Side-chain preferences of a nanobody modelled against a DUF6922 domain-containing protein

The target was a DUF6922 domain-containing protein from the Microgenomates group, represented by this sequence: MSKAKIKSTKLPGFLRDYFWDVRFDELDIKKSRFFVLKRVLDRADTGALRWLLRNYNTKEIVEVLYTTRDISQVTANFWTDYLKLDRKKVICLQKPHSPIQWGLSS

The starting binder was a nanobody (VHH) with this sequence: EVQLVESGGGLVQPGRSLTLSCAASGSISDWFFMGWYRQAPGKQRELVAAILGGGIAYADSVKGRFTISRDNAKNSIYLQMNSLRPEDTALYYCARARFDGGFRLYWGQGTQVTVSS

Predicted starting complex, target first:
């Protein structure tokens, strides 16, 4: 593999603090997309979220929301409303209680 | 916490227009999300129009009739509502989301829009 191919898919340095528990320099925008999306969606500031939306499409975001419980209900509820998703398919919204979700679903 | 105050609601006849305003107590220039929600009696609050980053989204029921905009100099967000219908009758809320190491959604007290003959 060429070094240039690896560099073209590396995460930008300003995201490093989101990934304190792994080797940041081994993360890859495409190969690590599920893990990166899962982490950043829930914890992003506006800069990280802008980066996320430039590097991942709507289908990739929806796939994460439909397949993991490792996103807060607050975040999942927001994206469900914005993207007009079927709440029954959003896994983390199927938890036993939703007191915080009430505030977001207004 | 930033305060949001909606205004511009009222009683109007079908087919008329109305402009809702939302005044923020602080700068909105760096906001990534702002939107309008509405809640009709007996119904859940629904997203009507939103600005998210560079994108704008509308509920299907208002597309082509409503326009969301913002004025950073006035720290204000607007909803231009044209060709109003009785089904648009609702309490309208301006909303902001914060993305600062977590997600939080804020909205004001709302402004009533009533469309009736």
């Amino acid at each position: 593999m060429s070094k240039a191919k690896i560099k073209s898919t590396k995460l930008p340095g300003f995201l490093r603090d989101y990934f304190w528990d792994v080797r940041f320099d081994e993360l890859d925008i495409k190969k690590s997309r599920f893990f990166v999306l899962k982490r950043v969606l829930d914890r992003a500031d506006t800069g990280a979220l802008r980066w996320l939306l430039r590097n991942y499409n709507t289908k990739e975001i929806v796939e994460v929301l439909y397949t993991t419980r490792d996103i807060s209900q607050v975040t999942a509820n927001f994206w469900t409303d914005y993207l007009k998703l079927d709440r029954k398919k959003v896994i983390c919204l199927q938890k036993p209680h939703s007191p915080i979700q009430w505030g977001l679903s207004s | 916490e930033v305060q949001l105050v909606e205004s511009g609601g009222g009683l109007v006849q079908p087919g008329r227009s109305l402009t809702l305003s939302c005044a923020a107590s602080g700068s909105i220039s760096d906001w990534f999300f702002m939107g309008w929600y509405r809640q009709a009696p007996g119904k859940q609050r629904e997203l009507v129009a939103a600005i998210l980053g560079g994108g704008i989204a509308y509920a299907d029921s208002v597309k082509g009739r409503f326009t969301i905009s913002r004025d950073n100099a006035k720290n204000s967000i607007y909803l231009q509502m044209n060709s109003l219908r009785p089904e648009d009758t609702a309490l309208y809320y301006c909303a902001r989301a914060r993305f600062d190491g977590g997600f939080r959604l804020y909205w004001g007290q709302g402004t009533q829009v009533t469309v009736s003959s």

The site was largely helical. One stretch of the target contributed Thr46, Leu49, Arg50 and Leu53, preceded by the loop residues Ala44 and Asp45. Another contributed Val74, Thr75, Asp81 and the aromatic residues Phe78, Trp79 and Tyr82, with Lys84 in the loop beyond. Residues were numbered sequentially along each chain, without an antibody numbering scheme.

All structures and binding outcomes described here came from computation, not measurement. Each mutant was compared with its parent, the best design up to that point.

Aspartate in place of Leu105, in CDR3, was predicted to be severely damaging. The leucine had made no consistent contact with the target, yet the mutant could not be placed on the site reliably. Lost contacts therefore did not explain the result, although a charge may have been unwelcome in nonpolar surroundings.

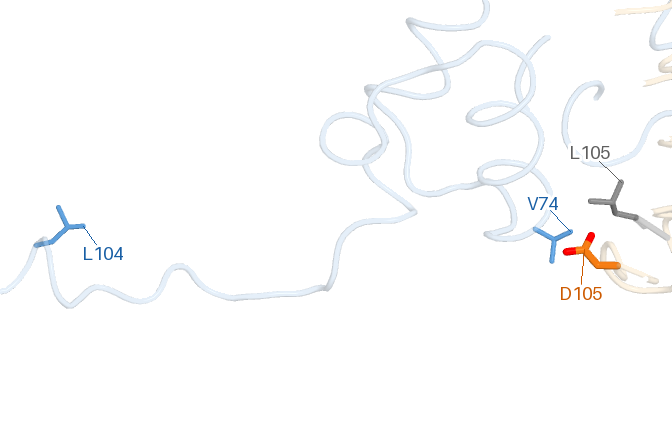
Aspartate (new side chain, orange) in place of binder Leu105 (old side chain, gray), with target Val74 and Leu104 in blue. Each close-up shows one of several predicted models, with close polar atoms joined by dashes; the text goes by what most predictions agree on, which may be fewer bonds.

With leucine in place of Phe33, in CDR1, predicted binding was weaker. The original ring had rested against target Phe78, and without it the binding arrangement became uncertain. Since leucine is also hydrophobic, the size or flat face of the ring probably mattered.

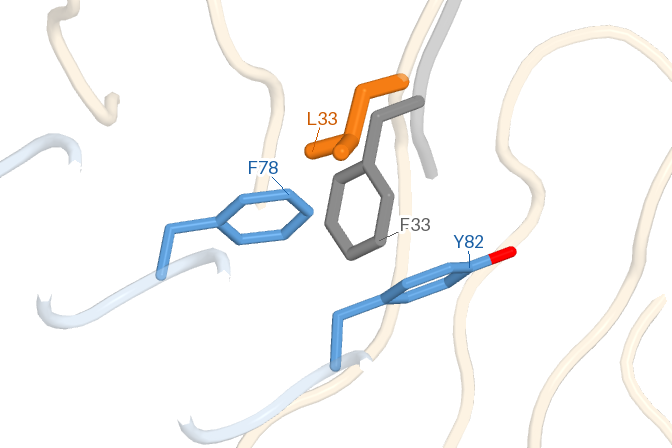
Leucine in place of binder Phe33, with target Phe78 and Tyr82.

Tyrosine in place of Phe103, in CDR3, was predicted to be tolerated, and the parent was retained. Phenylalanine had lain against target Val74 and Phe78. Tyrosine met target Leu41, Leu49, Thr75, Phe78 and Trp79, hydrogen bonding to Trp79 and the Leu41 backbone. However, the backbone hydrogen bond between binder Phe99 and target Thr46 disappeared, which may have offset these gains.

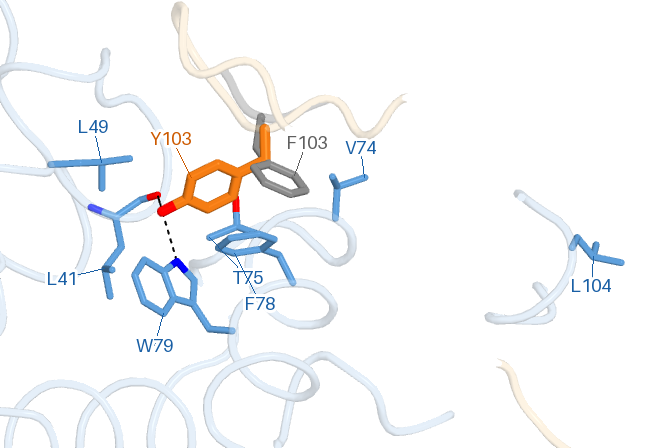
Tyrosine in place of binder Phe103, with target residues including Leu41, Val74, Phe78 and Trp79.

The mutant with methionine in place of Ala97, in CDR3, was predicted to bind much worse. Alanine had no stable target contact to lose, and no dependable complex emerged with methionine, so the contacts offered no explanation. The longer side chain might have crowded the base of the loop.

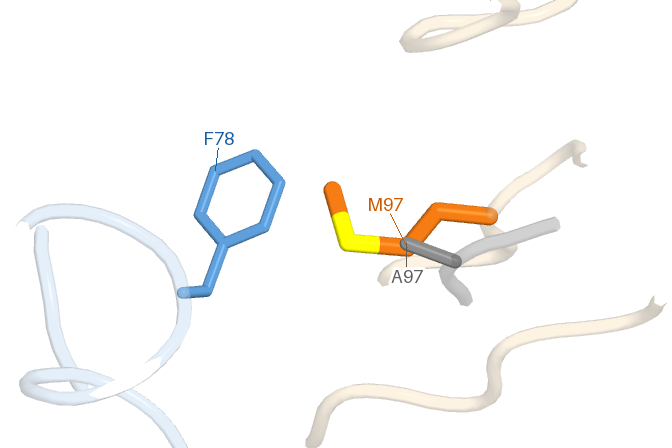
Methionine in place of binder Ala97, with target Phe78.

Aspartate in place of Leu52, in CDR2, greatly weakened predicted binding. Leucine had packed against target Trp79 and Tyr82, whereas the mutant had no well-defined position on the target. Burying a carboxylate against these rings would probably have stripped it of water without supplying a compensating charge.

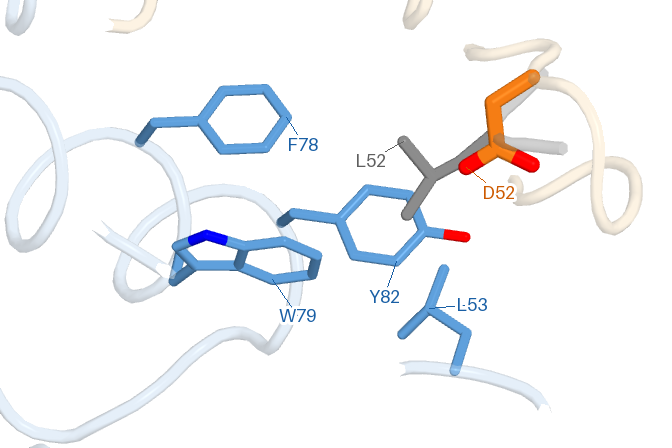
Aspartate in place of binder Leu52, overlaid on the parent's pose, with target Leu53, Phe78, Trp79 and Tyr82.

Lysine in place of Phe32, in CDR1, was predicted to be highly damaging. The ring had covered target Thr46, Leu49, Arg50 and Leu53, and the mutant yielded no trustworthy arrangement. A positive charge was probably ill suited to a patch made partly of leucines and already carrying an arginine.

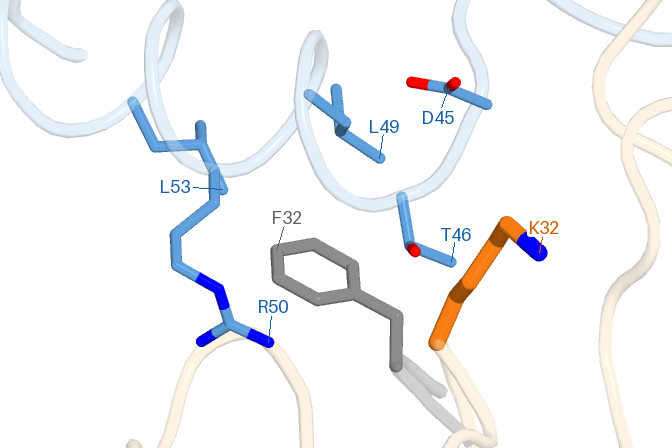
Lysine in place of binder Phe32, overlaid on the parent's pose, with target Asp45, Thr46, Leu49, Arg50 and Leu53.

Asparagine in place of Ala57, in CDR2, was predicted to be advantageous, and this mutant became the parent. Alanine had simply touched target Tyr82. Asparagine preserved that packing and added a hydrogen bond to the backbone of the same residue. Either the polar amide or the fuller side chain could have supplied the benefit.

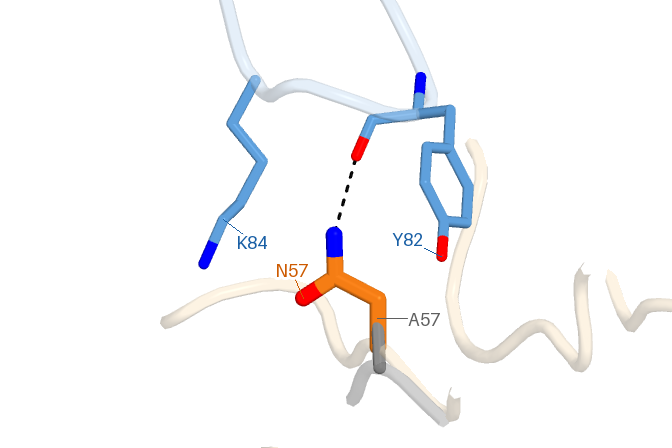
Asparagine in place of binder Ala57, with target Tyr82 and Lys84.

With asparagine in place of Gly55, also in CDR2, the nanobody was predicted to bind better, and the substitution was carried forward. Both residues only grazed target Tyr82, so direct contacts did not account for the gain. Replacing a flexible glycine may have steadied the loop.

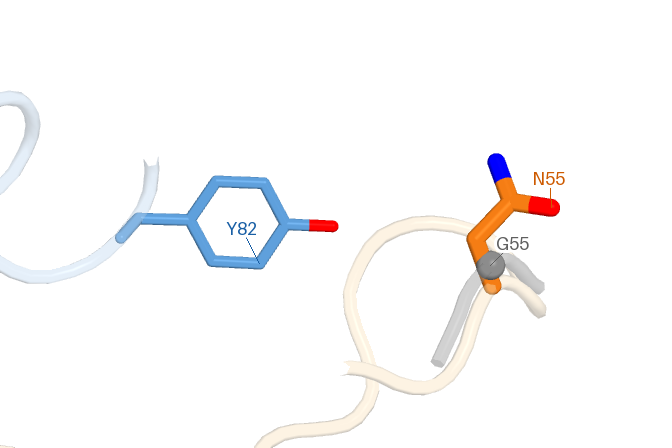
Asparagine in place of binder Gly55, with target Tyr82.

Phenylalanine in place of Tyr58, in CDR2, left predicted binding about the same and was not adopted. Both residues hydrogen bonded to target Lys84 through their own backbone, an interaction that did not require the tyrosine hydroxyl.

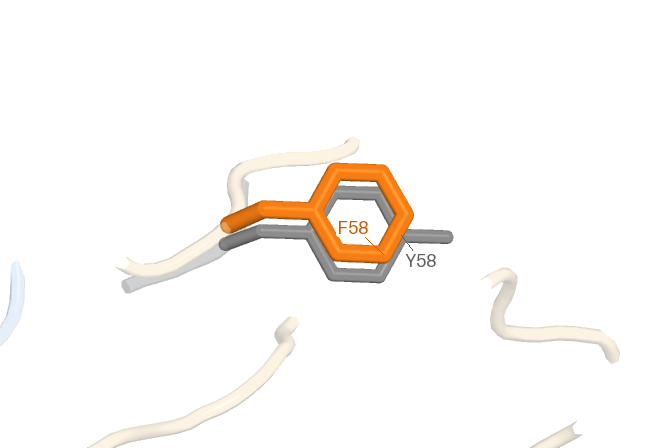
Phenylalanine in place of binder Tyr58, with no target residue near enough to be drawn.

Methionine in place of Phe32, in CDR1, together with leucine in place of Phe103, in CDR3, gave stronger predicted binding, and both entered the parent. Met32 retained contact with target Thr46, Leu49 and Arg50 but not Leu53, while Leu103 retained target Phe78 but not Val74. Elsewhere, binder Gly101 formed a main-chain hydrogen bond with target Ala44, and binder Leu105 came to rest on target Phe78. The less bulky side chains may have let CDR3 settle more closely, although neither substitution could be credited alone.

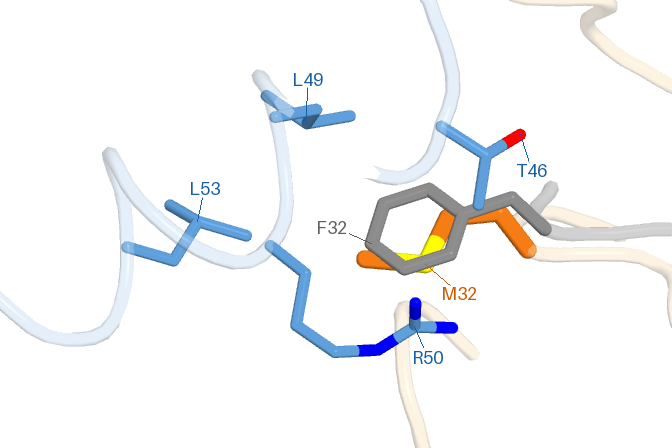
Methionine in place of binder Phe32, with target Thr46, Leu49, Arg50 and Leu53.

Isoleucine in place of Asn57, in CDR2, was predicted to be neutral, so asparagine stayed. Isoleucine still leaned on target Tyr82 but could not make the hydrogen bond to its backbone. That bond was apparently dispensable, perhaps because a larger nonpolar surface made up for it.

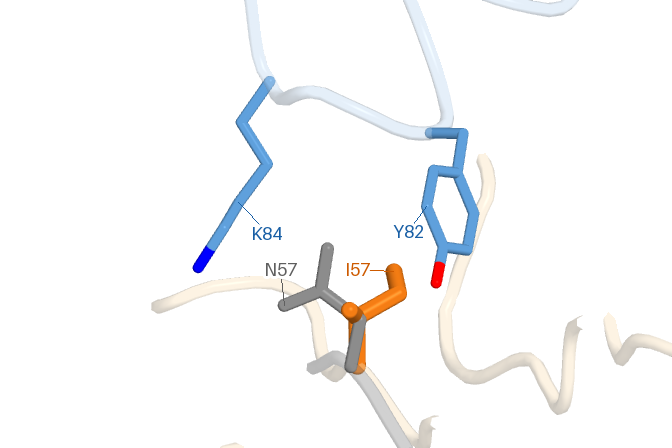
Isoleucine in place of binder Asn57, with target Tyr82 and Lys84.

A mutant combining leucine in place of Tyr58, in CDR2, with aspartate in place of Gly101, in CDR3, was predicted to bind far worse. Leu58 kept the backbone hydrogen bond to target Lys84, but Asp101 lost the bond to target Ala44 and found no lasting partner. Binder Phe99 also lost its bond to target Thr46, and framework Leu47 left target Asp81. New packing by binder Phe33, Leu52 and Leu103, against target Tyr82, Leu53 and Thr75 respectively, did not compensate. Glycine may have permitted a loop shape that aspartate disfavored, although the substitutions were not tested separately.

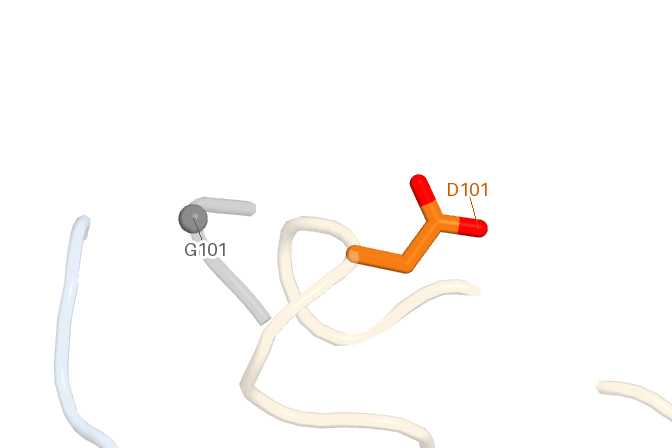
Aspartate in place of binder Gly101, with the parent overlaid on the mutant's pose and no target residue near enough to be drawn.

With threonine in place of Asn57, in CDR2, predicted binding was essentially unchanged, and the parent was kept. Like isoleucine, threonine maintained the packing against target Tyr82 without the hydrogen bond. The similar outcomes of these residues suggested that offering more surface than alanine mattered more than a particular polar group.

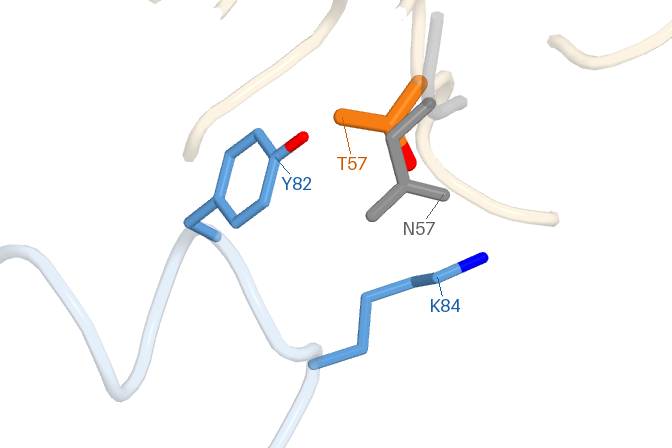
Threonine in place of binder Asn57, with target Tyr82 and Lys84.

Leucine in place of Phe99 and methionine in place of Leu103, both in CDR3, were together predicted to be damaging. Leu99 touched target Asp45, Thr46 and Leu49, but lacked phenylalanine's contact with Phe78 and its backbone bond to Thr46. Met103 kept target Phe78, reached Leu49 and hydrogen bonded through its backbone to Thr75. The bond between binder Gly101 and target Ala44 gave way to one between binder Gly102 and target Asp42, while binder Leu52 and Arg104 gained contact with target Leu53 and Val74 respectively. The loop seemed to have adopted a less favorable fit, for which either substitution could have been responsible.

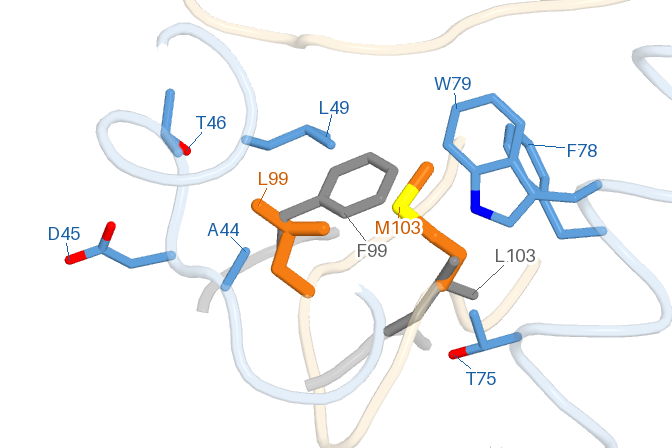
Leucine in place of binder Phe99 and methionine in place of binder Leu103, with target residues including Asp45, Thr46, Leu49, Thr75 and Phe78.

Alanine in place of Arg104, in CDR3, was predicted to be tolerated but offered no advantage and was not retained. Neither side chain engaged the target consistently, which fitted the lack of effect. A salt bridge appeared between framework Arg45 and target Asp81 without evident net benefit.

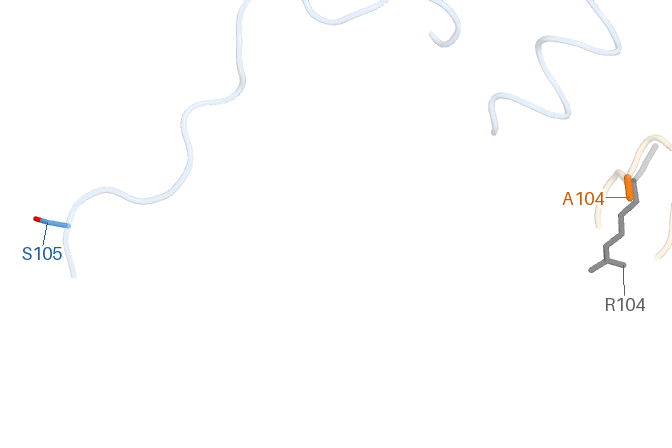
Alanine in place of binder Arg104, with target Ser105.

Histidine in place of Phe99, in CDR3, made predicted binding much weaker. The nanobody shifted, and His99 exchanged the contacts with target Asp45, Thr46, Leu49 and Phe78 for packing against target Arg43 and hydrogen bonds to the Asp42 and Arg43 backbones. Binder Gly101 parted from target Ala44, as did binder Leu47 from target Asp81, although the backbones of binder Asp30 and Met32 now bonded to target Thr46 and binder Leu52 reached target Leu49. The smaller, more polar ring was probably a poor match for the hydrophobic surface that phenylalanine had covered.

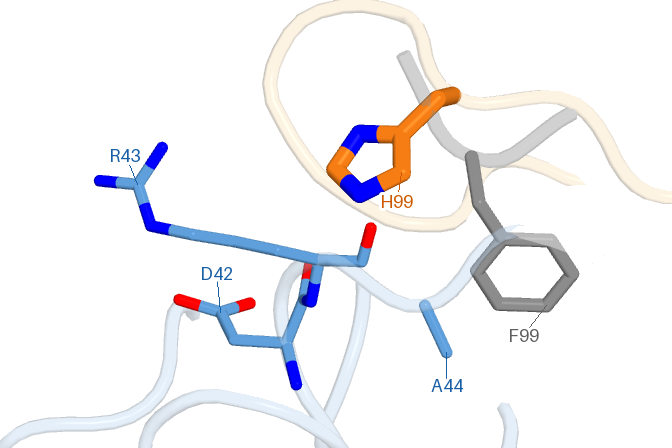
Histidine in place of binder Phe99, with the parent overlaid on the mutant's pose and target Asp42, Arg43 and Ala44 shown.

With tryptophan in place of Leu103, in CDR3, the nanobody was predicted to bind much worse. Leucine had sat against target Phe78, whereas the mutant could not be positioned with any certainty. Because phenylalanine and tyrosine had both been accommodated in an earlier background, the bulk of the fused rings was a likelier cause than aromatic character.

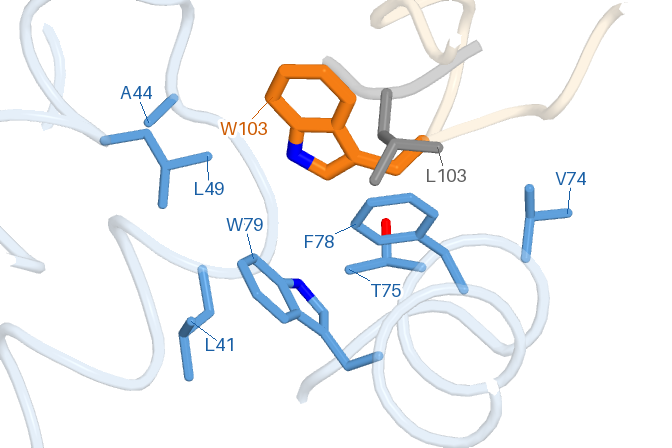
Tryptophan in place of binder Leu103, with target residues including Leu41, Leu49, Val74, Phe78 and Trp79.

The best design overall carried methionine in place of Phe32, asparagine in place of both Gly55 and Ala57, and leucine in place of Phe103. It was predicted to bind far better than the starting nanobody, and its interface was modelled with confidence. Its sequence was: EVQLVESGGGLVQPGRSLTLSCAASGSISDWMFMGWYRQAPGKQRELVAAILGGNINYADSVKGRFTISRDNAKNSIYLQMNSLRPEDTALYYCARARFDGGLRLYWGQGTQVTVSS

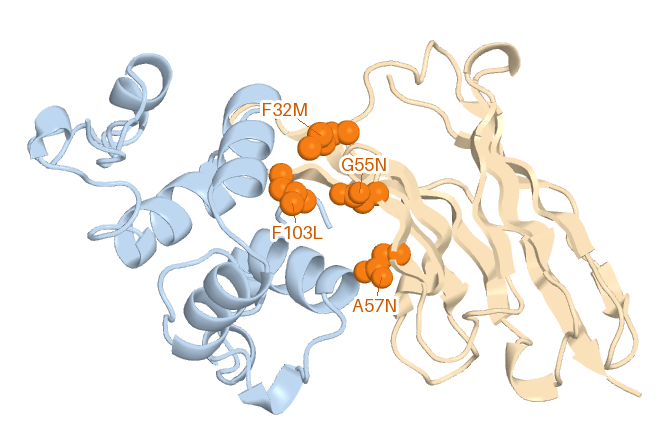
The whole final complex, with the target in pale blue, the binder in pale orange and the side chains that differ from the start as orange spheres.

Taken together, the predictions favored a binder that covered target Leu49, Phe78, Trp79 and Tyr82 with hydrophobic side chains of suitable size. On the binder, this meant phenylalanine at positions 33 and 99, leucine at 52 and 105, and nonpolar residues at 32 and 103, where methionine and leucine were the best pair examined. Position 57 preferred something larger than alanine against target Tyr82, with asparagine, isoleucine and threonine about equal, and position 55 preferred asparagine to glycine. Around this core, the backbones of binder residues 58, 99 and 101 hydrogen bonded to target Lys84, Thr46 and Ala44 respectively. Binder Leu47 and Ala50 added packing against target Tyr82, and binder Asp60 formed a salt bridge with target Lys84, although these positions were never varied.

The predictions disfavored lysine at binder position 32, aspartate at 52 or 105, leucine at 33, histidine at 99, and excess bulk at 97 or 103. Glycine was the safer choice at 101, on the evidence of a double mutant alone. Additional contacts brought no predicted benefit when they came at the expense of the CDR3 backbone bonds to target Ala44 or Thr46.